The target was maleylacetoacetate isomerase from Paramecium, possibly a single domain of it, and the binder was a nanobody of 124 residues.

Target sequence: MSYTLYGFAMSSCTQRIRSILNYKKIPYTQVSVNFVKKEQLSEEYKKIHPRQIIPALVTPEGHSLIESVAIAEYLEEVHPEKPILPKNKIQRAQVRAIAEYINSSIQPFQHLGIQQYINSHSEKQLEWKDQWTHWNMLGISNLEKSISRTRGRFSVGDQLTLADILIYCQVDSAQTRFGLDFGQYHNIMNIYYNVNNIKEIEQSRGIYQKDFPK

Starting nanobody: QVQLQESGGGLVQPGGSLRLSCAASGRTYSDSAMGWFRQAPGKGREFVASIWIATGGTDYTDSVKGRFTISRDNAKNTMYLQMNNLKPEDTATYYCARIDLVPFFSDIGLLEHWGQGTQVTVSS

Computed backbone of the complex, before any changes:
């Protein structure tokens, strides 16, 4: 049996896992979870993801895995071919720092629930686009500075890593769905284009998936 | 601010037809779907049909396939549900919804807008 990826074409976190699976050439089936149809609320899906969000990855043995970076670490451990973490321990720490920064210091502040909570306690209403743009631009600005010290062809050295996959998915989603312009961030964009030249990762973009809204 | 106004509900005999309309006002957004949901007495609100604003792609719950058709007039910003061969089990309050897919890095967020509902009763 193969892996089953529960997700959606427009989900950036699903794209992270799809990219890793494609890059490592791991066989999998994609199952679309359509939020407009409320499929995430089904009793069947609740057994797969207790918080009823995406992505989730079901192993061939039937174990449901959640949280995209945790899933990525699992896939690296179980499928060590075409590694996404370097062997050098300092470089591994640098890769994980970039991934954690995106996942812990940018992404949580973009959650729609944050805007809704603030607005229920404030007379001045925060626009979700302003919130999302602010934290994305601030985060990319800080990453630009950090990776200038570690990068080679990719964000840490000359080999593709988990950090590059997260950067790629973040930039790809922001540009294609929301028209944000990161052109001033030369290191970030250079990495984006270098990652985009990897066929398996480019093919993992949401716009190429069968469940992308047509 | 998005506002949704349903119309077209009523009483109809089994096998009859009705056409629901949902007039939408406010800002349009390409990463959105519009749809119809229904709630029968004693039941939860269930999905009926949806249409993507940008592409026109449609989807239906199994029990209405072949009988119901969702469509949208982009110029009028109005969505329709043509309901043919109506059955007693289609009796419900029908709600128009617009569901915006809000950008998050790791997750799909939903910003939901709901109409007030229109009653459809199928009775002999």
């Amino acid at each position: 049996m193969s892996y089953t990826l529960y997700g959606f074409a427009m989900s950036s976190c699903t794209q992270r896992i799809r990219s890793i699976l494609n890059y490592k050439k791991i066989p999998y089936t994609q199952v679309s979870v359509n939020f407009v149809k409320k499929e995430q609320l089904s009793e069947e899906y609740k057994k797969i993801h207790p918080r009823q969000i995406i992505p989730a990855l079901v192993t061939p043995e039937g174990h449901s895995l959640i949280e995209s970076v945790a899933i990525a670490e699992y896939l690296e451990e179980v499928h060590p071919e075409k590694p996404i973490l370097p062997k050098n321990k300092i470089q591994r720490a640098q890769v994980r720092a970039i991934a954690e920064y995106i996942n812990s210091s940018i992404q949580p502040f973009q959650h729609l629930g944050i805007q809704q909570y603030i607005n229920s306690h404030s007379e001045k209403q925060l626009e979700w686009k302003d919130q999302w743009t602010h934290w994305n631009m601030l985060g990319i600005s800080n990453l630009e500075k950090s990776i200038s010290r570690t990068r080679g062809r990719f964000s840490v050295g000359d080999q593709l890593t988990l950090a590059d996959i997260l950067i790629y998915c973040q930039v790809d989603s922001a540009q294609t769905r929301f028209g944000l312009d990161f052109g001033q961030y030369h290191n970030i964009m250079n990495i984006y284009y270098n990652v985009n030249n990897i066929k398996e990762i480019e093919q993992s973009r949401g716009i190429y998936q069968k469940d992308f809204p047509k | 601010q998005v506002q949704l106004q349903e119309s077209g509900g009523g009483l109809v005999q089994p096998g009859g037809s009705l056409r629901l309309s949902c007039a939408a006002s406010g800002r349009t957004y390409s990463d959105s779907a519009m749809g119809w949901f229904r709630q029968a007495p004693g039941k939860g609100r269930e999905f009926v049909a949806s249409i993507w604003i940008a592409t026109g792609g449609t989807d239906y719950t199994d029990s209405v396939k072949g009988r119901f058709t969702i469509s949208r007039d982009n110029a009028k910003n109005t969505m329709y549900l043509q309901m043919n061969n109506l059955k007693p089990e289609d009796t419900a309050t029908y709600y128009c919804a617009r569901i915006d897919l809000v950008p998050f890095f790791s997750d799909i967020g939903l910003l939901e807008h709901w109409g007030q509902g229109t009653q459809v009763t199928v009775s002999s």

The site combined target loops around M10, F35–K38 and the C-terminal K214 with helices bearing L112, W128 and R177. Residues are numbered sequentially along each chain, without an antibody numbering scheme. All structures and effects described here were computed, and none was measured. Each mutant was built on and compared with the reference, the best design up to that point. Substitutions always refer to the nanobody.

Against the target, T55I with I99V made for a far worse predicted binder. In CDR2, T55 had hydrogen-bonded to the backbone of target K214, which an isoleucine side chain cannot do. In CDR3, I99 had rested on target V36, and valine is shorter. The mutant could not be placed reliably, so either loss might have mattered.

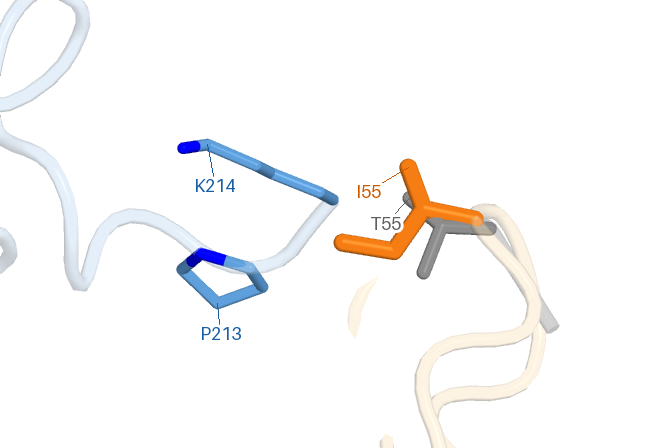
T55I near target P213 and K214, overlaid on the earlier pose, with the old side chain gray, the new one orange and target residues blue. Throughout, dashed lines are the polar contacts of just the one model drawn; only those that persist from model to model count as bonds in the text.

With T55F, F104Y and L110T, predicted binding improved greatly, and this mutant became the reference. F55 gave up the hydrogen bond but spread across target F212, P213 and K214, whose rings and aliphatic carbons suit an aromatic partner. In CDR3, residue 104 moved from target L112 to H111, while T110 kept leucine's contact with target F35. The broader contact at 55 plausibly helped, though no substitution was tested alone.

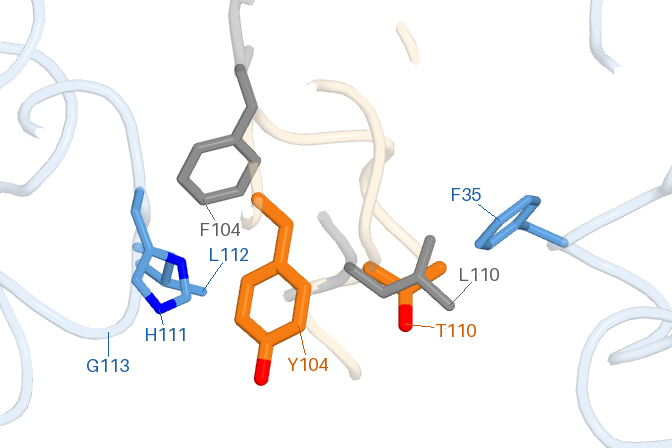
F104Y and L110T beside target F35, H111, L112 and G113, with the old binder overlaid on the new pose.

The Y29S, F55T, F105A mutant was compared with the reference, and its predicted binding was judged worse. Three aromatic rings disappeared together. Residue 29, in CDR1, left target W128, residue 55 retreated to target K214 alone, and residue 105 lost its contact and backbone hydrogen bond with target H111.

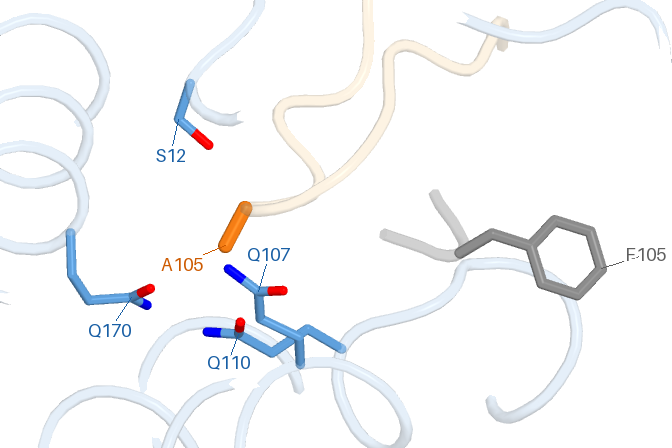
F105A with target S12, Q107, Q110 and Q170, the old binder overlaid on the new pose.

R27K, D31E and D59Y made for a far worse predicted binder, with no dependable pose. R27K kept a positive charge near target K129, and D31E lengthened the acid paired with target R177. D59Y removed the charge that formed a salt bridge with target K37, making it a reasonable but unproven suspect.

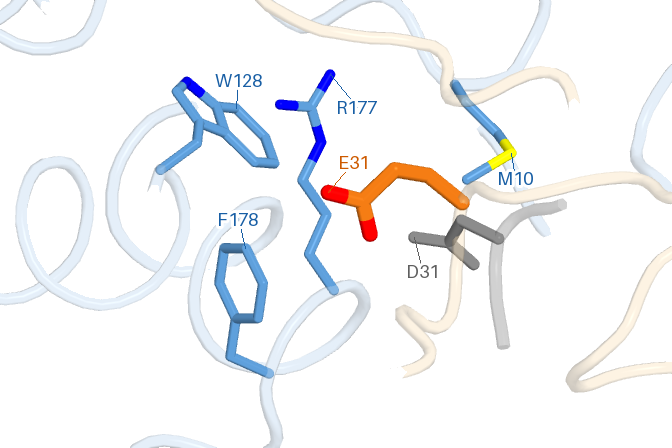
D31E among target M10, W128, R177 and F178.

With R27G, F55I and I99R, predicted binding deteriorated sharply and the pose became uncertain. Glycine removed a possible repulsion from target K129. However, isoleucine replaced the ring lying along the target's C-terminus, and arginine brought a charge to a hydrophobic contact with target V36.

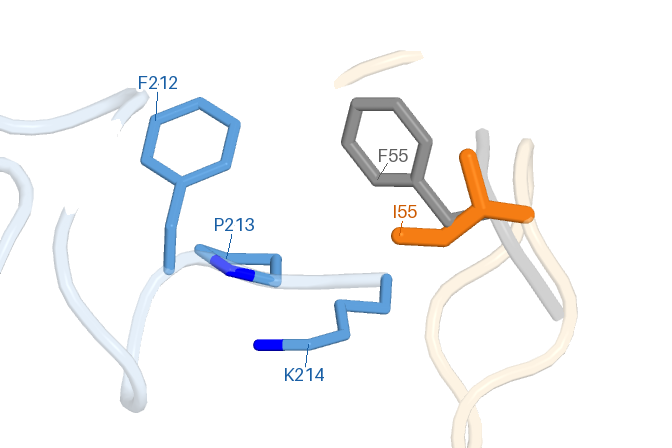
F55I beside target F212, P213 and K214, overlaid on the earlier pose.

The Y29N, S50T, I108P mutant was judged far worse in predicted binding and lacked a credible placement. S50 had only grazed target V36, but Y29 had lain against target W128, and I108 had nestled among target M10, S11 and F35. Proline might have both emptied that niche and distorted CDR3.

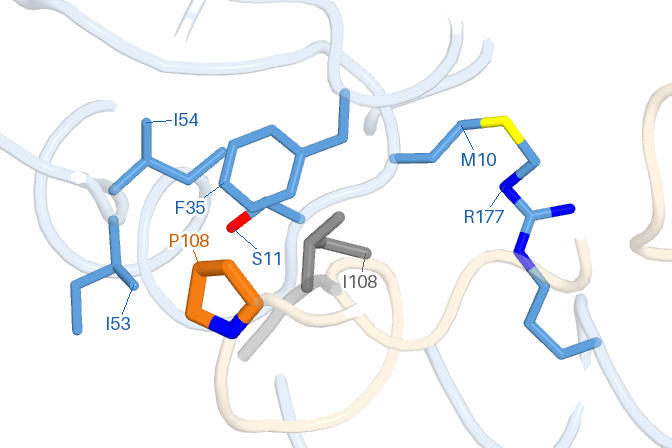
I108P with target M10, S11, F35, I53, I54 and R177.

S50F, G56V and L101F made for a worse predicted binder. F50 reached target V36 and K37, and V56 took over the backbone hydrogen bond to target K214 from binder G57. F101 traded target M10 for F35 and V36, while binder W52 lost V36. The added bulk seemed to displace existing contacts as it made new ones.

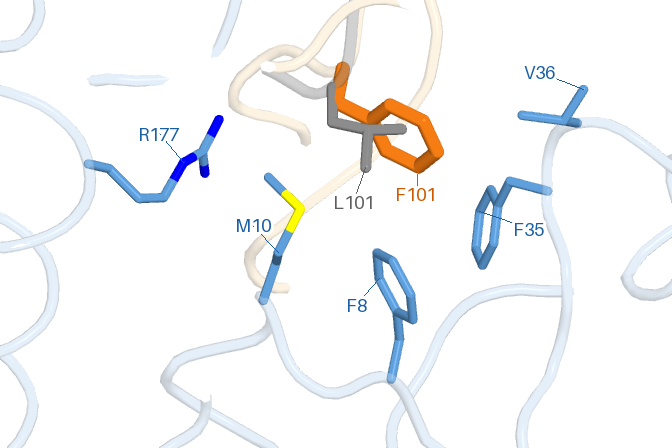
L101F among target F8, M10, F35, V36 and R177.

With R27K, Y29L and W52F, predicted binding fell far below the reference. Lysine preserved the charge at 27, but leucine removed the ring beside target W128, and phenylalanine shrank the one spanning target F8, V36 and P213. No trustworthy pose emerged to show which change mattered.

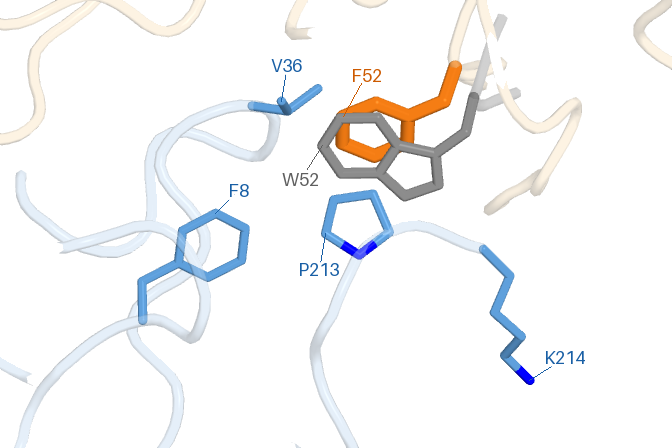
W52F with target F8, V36, P213 and K214.

The G56N, V102R mutant was weighed against the reference, and its predicted binding was worse. N56 found no lasting partner. R102 still touched target L112 and W128, as valine had, but the nanobody shifted, separating Y29 from target W128 and L101 from target M10. A long, charged side chain may have fitted poorly between those hydrophobic residues.

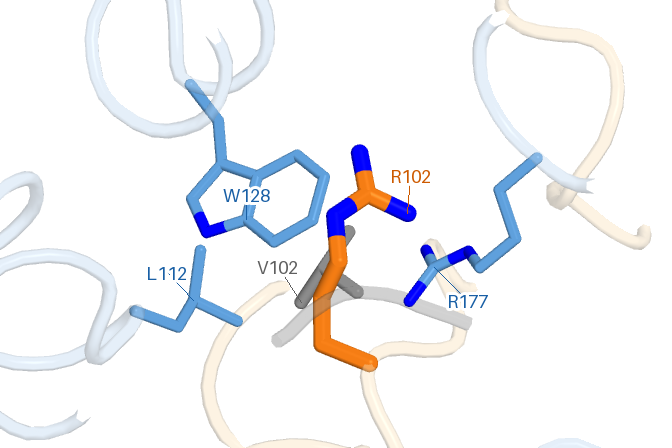
V102R beside target L112, W128 and R177.

D31E, S50M and P103M left predicted binding about unchanged. E31 kept the salt bridge with target R177, and M50 reached target V36 and K37. Proline at 103 had touched target Q110, W128, W132 and F178 and made a backbone hydrogen bond to target L112, whereas methionine retained only W128. Gains and losses may have cancelled, and the reference stayed.

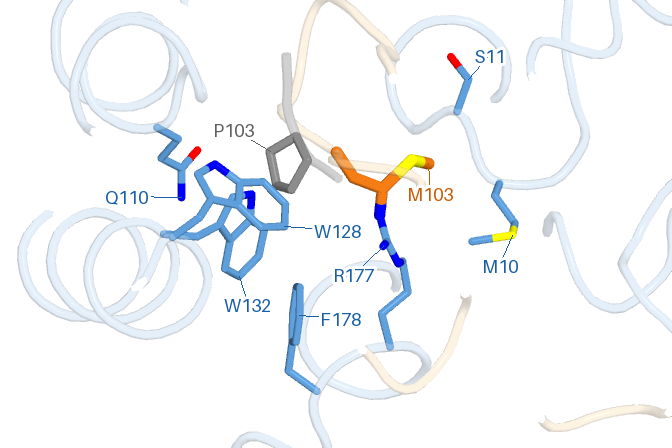
P103M with target M10, S11, Q110, W128, W132, R177 and F178.

With S50Y and F55R, predicted binding improved, and both were carried forward. Y50 covered target V36 and K37, as phenylalanine and methionine had, and its hydroxyl also allowed a hydrogen bond to target N34. R55 touched only target K214. Because contact shrank at 55, the tyrosine was the likelier source of the gain.

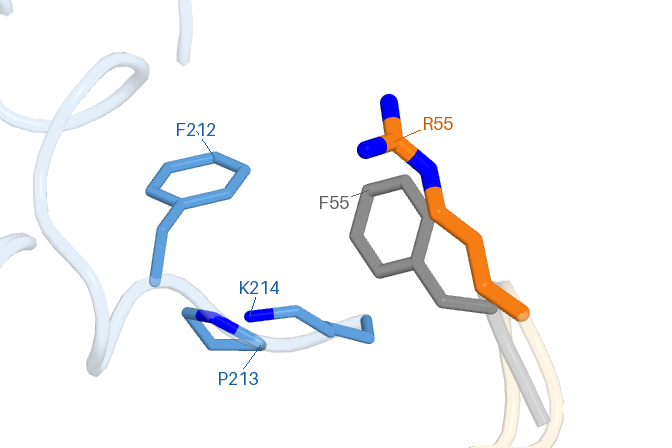
F55R beside target F212, P213 and K214.

The D31S, R55G, D107G mutant was judged worse in predicted binding. S31 lost the salt bridge with target R177, and G55 held target K214 only through its backbone. In CDR3, D107 had hydrogen-bonded to target S11 and S12 and to the backbone of S12 and C13. Such a cluster of donors suits a carboxylate, and glycine forfeited that whole network.

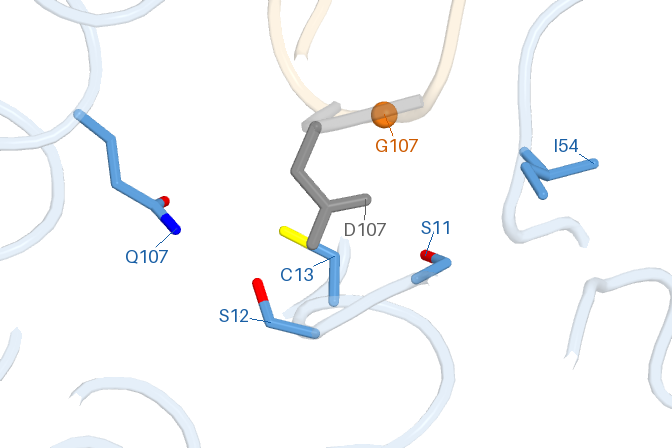
D107G with target S11, S12, C13, I54 and Q107.

I99P, Y104E and L111M made for a far worse predicted binder, whose position could not be established. I99 had touched target V36, binder L111 had touched target L112, and Y104 had only brushed target H111. Proline's backbone constraint or the new charge might have unsettled CDR3, but the contacts did not identify a cause.

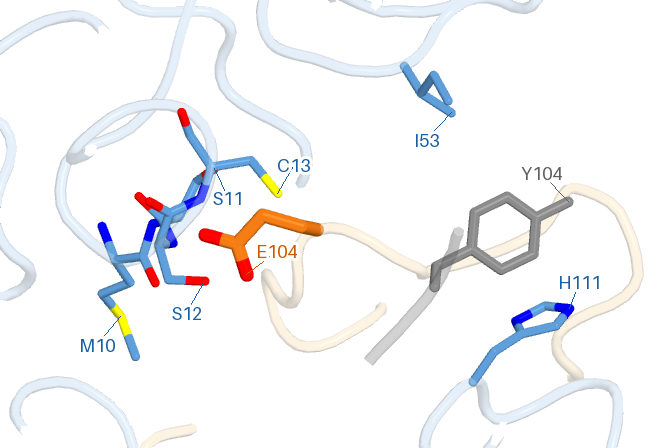
Y104E with target M10, S11, S12, C13, I53 and H111, overlaid on the earlier pose.

With D31V, R55F and E112D, predicted binding improved, giving a new reference. F55 again spanned target F212, P213 and K214. V31 stayed against target M10 without the salt bridge to R177, so that bridge appeared dispensable here. The shorter binder D112 kept its salt bridge with target K38, which also gained a hydrogen bond from binder T110.

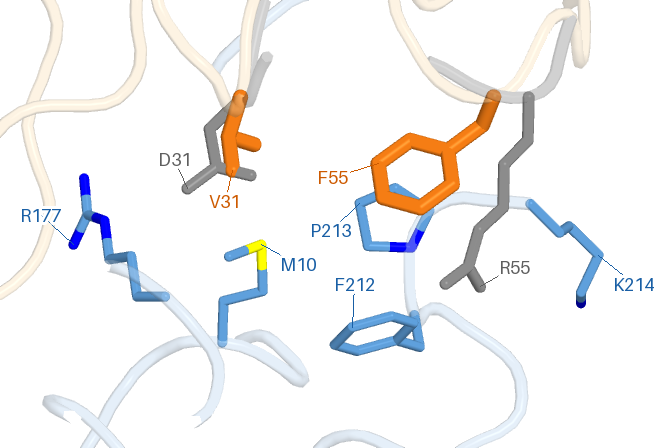
R55F and D31V with target M10, R177, F212, P213 and K214.

The V31F, L101K, F105Y mutant was judged far worse in predicted binding, with no convincing pose. Phenylalanine added bulk beside target M10, lysine put a charge where leucine had met target F8, and tyrosine enlarged a residue whose backbone bonded to target H111. K101 might also have been repelled by the nearby target R177.

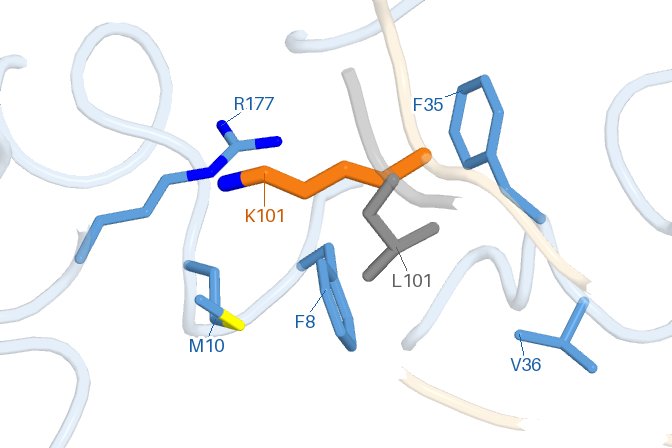
L101K with target F8, M10, F35, V36 and R177, overlaid on the earlier pose.

Y29F, F55P and I108A made for a far worse predicted binder. F29 still met target W128, but P55 lost target F212. Alanine at 108 hardly reached the target, where isoleucine had lain among F8, M10, S11 and F35. The nanobody shifted and CDR3 lost hydrogen bonds to target S11, H111 and L112, consistent with I108 helping to seat the loop.

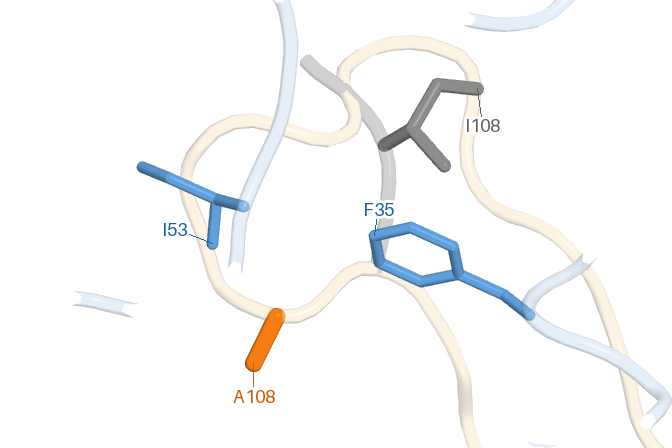
I108A near target F35 and I53, with the old binder overlaid on the new pose.

With F55T, Y104F and L110 restored by T110L, all returns to starting residues, predicted binding deteriorated greatly. T55 again reached only target K214, F104 slipped off target L112, and L110 kept target F35 but could not hydrogen-bond to K38. The pose shifted too. This reversal supported the value of the trio without separating its members.

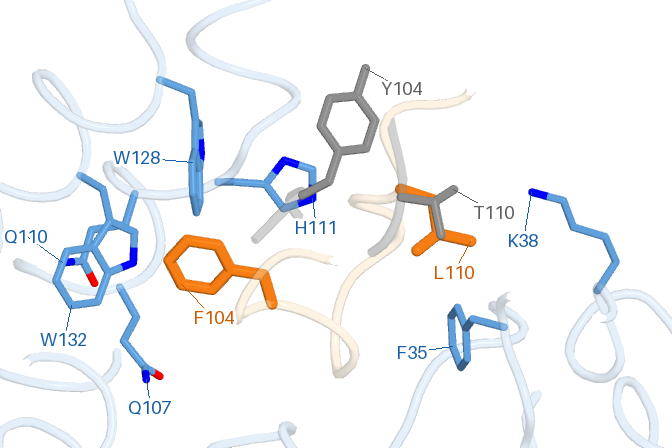
Y104F and T110L with target F35, K38, Q107, Q110, H111, W128 and W132, the old binder overlaid on the new pose.

The best design overall carried D31V, S50Y, T55F, F104Y, L110T and E112D. Its predicted binding was far better than that of the start, and its interface was modelled with confidence.

Final nanobody: QVQLQESGGGLVQPGGSLRLSCAASGRTYSVSAMGWFRQAPGKGREFVAYIWIAFGGTDYTDSVKGRFTISRDNAKNTMYLQMNNLKPEDTATYYCARIDLVPYFSDIGTLDHWGQGTQVTVSS

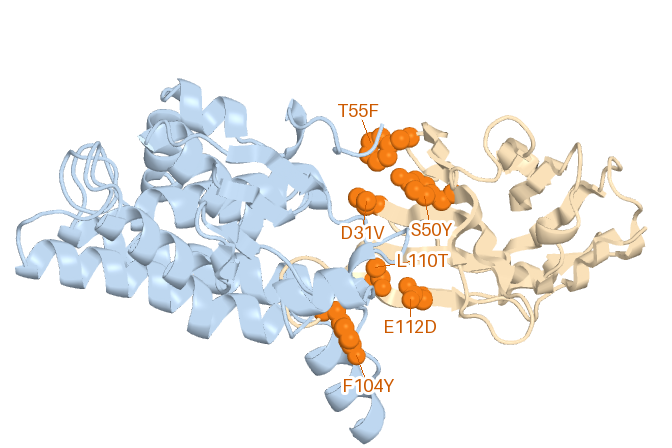
The final complex, with the target pale blue, the binder pale orange and side chains that differ from the start as orange spheres.

Since substitutions always came in groups, each positional preference remained an inference. In CDR2, the predictions favored phenylalanine at 55 along target F212–K214, tyrosine at 50 reaching target N34, and the original W52 and D59 against target V36 and K37. In CDR1, they favored keeping Y29 against target W128 and accepted valine at 31 beside target M10.

In CDR3, the predictions favored hydrophobic residues at 99, 101, 102 and 108, aromatics at 104 and 105, and aspartate at 107 for target S11–C13. Threonine at 110 and an acid at 112 suited target K38. The changes to avoid, judging by the mutants predicted to bind worse, were positive charges at 99, 101 or 102, proline at 99 or 108, and small replacements for F55, D107 or I108.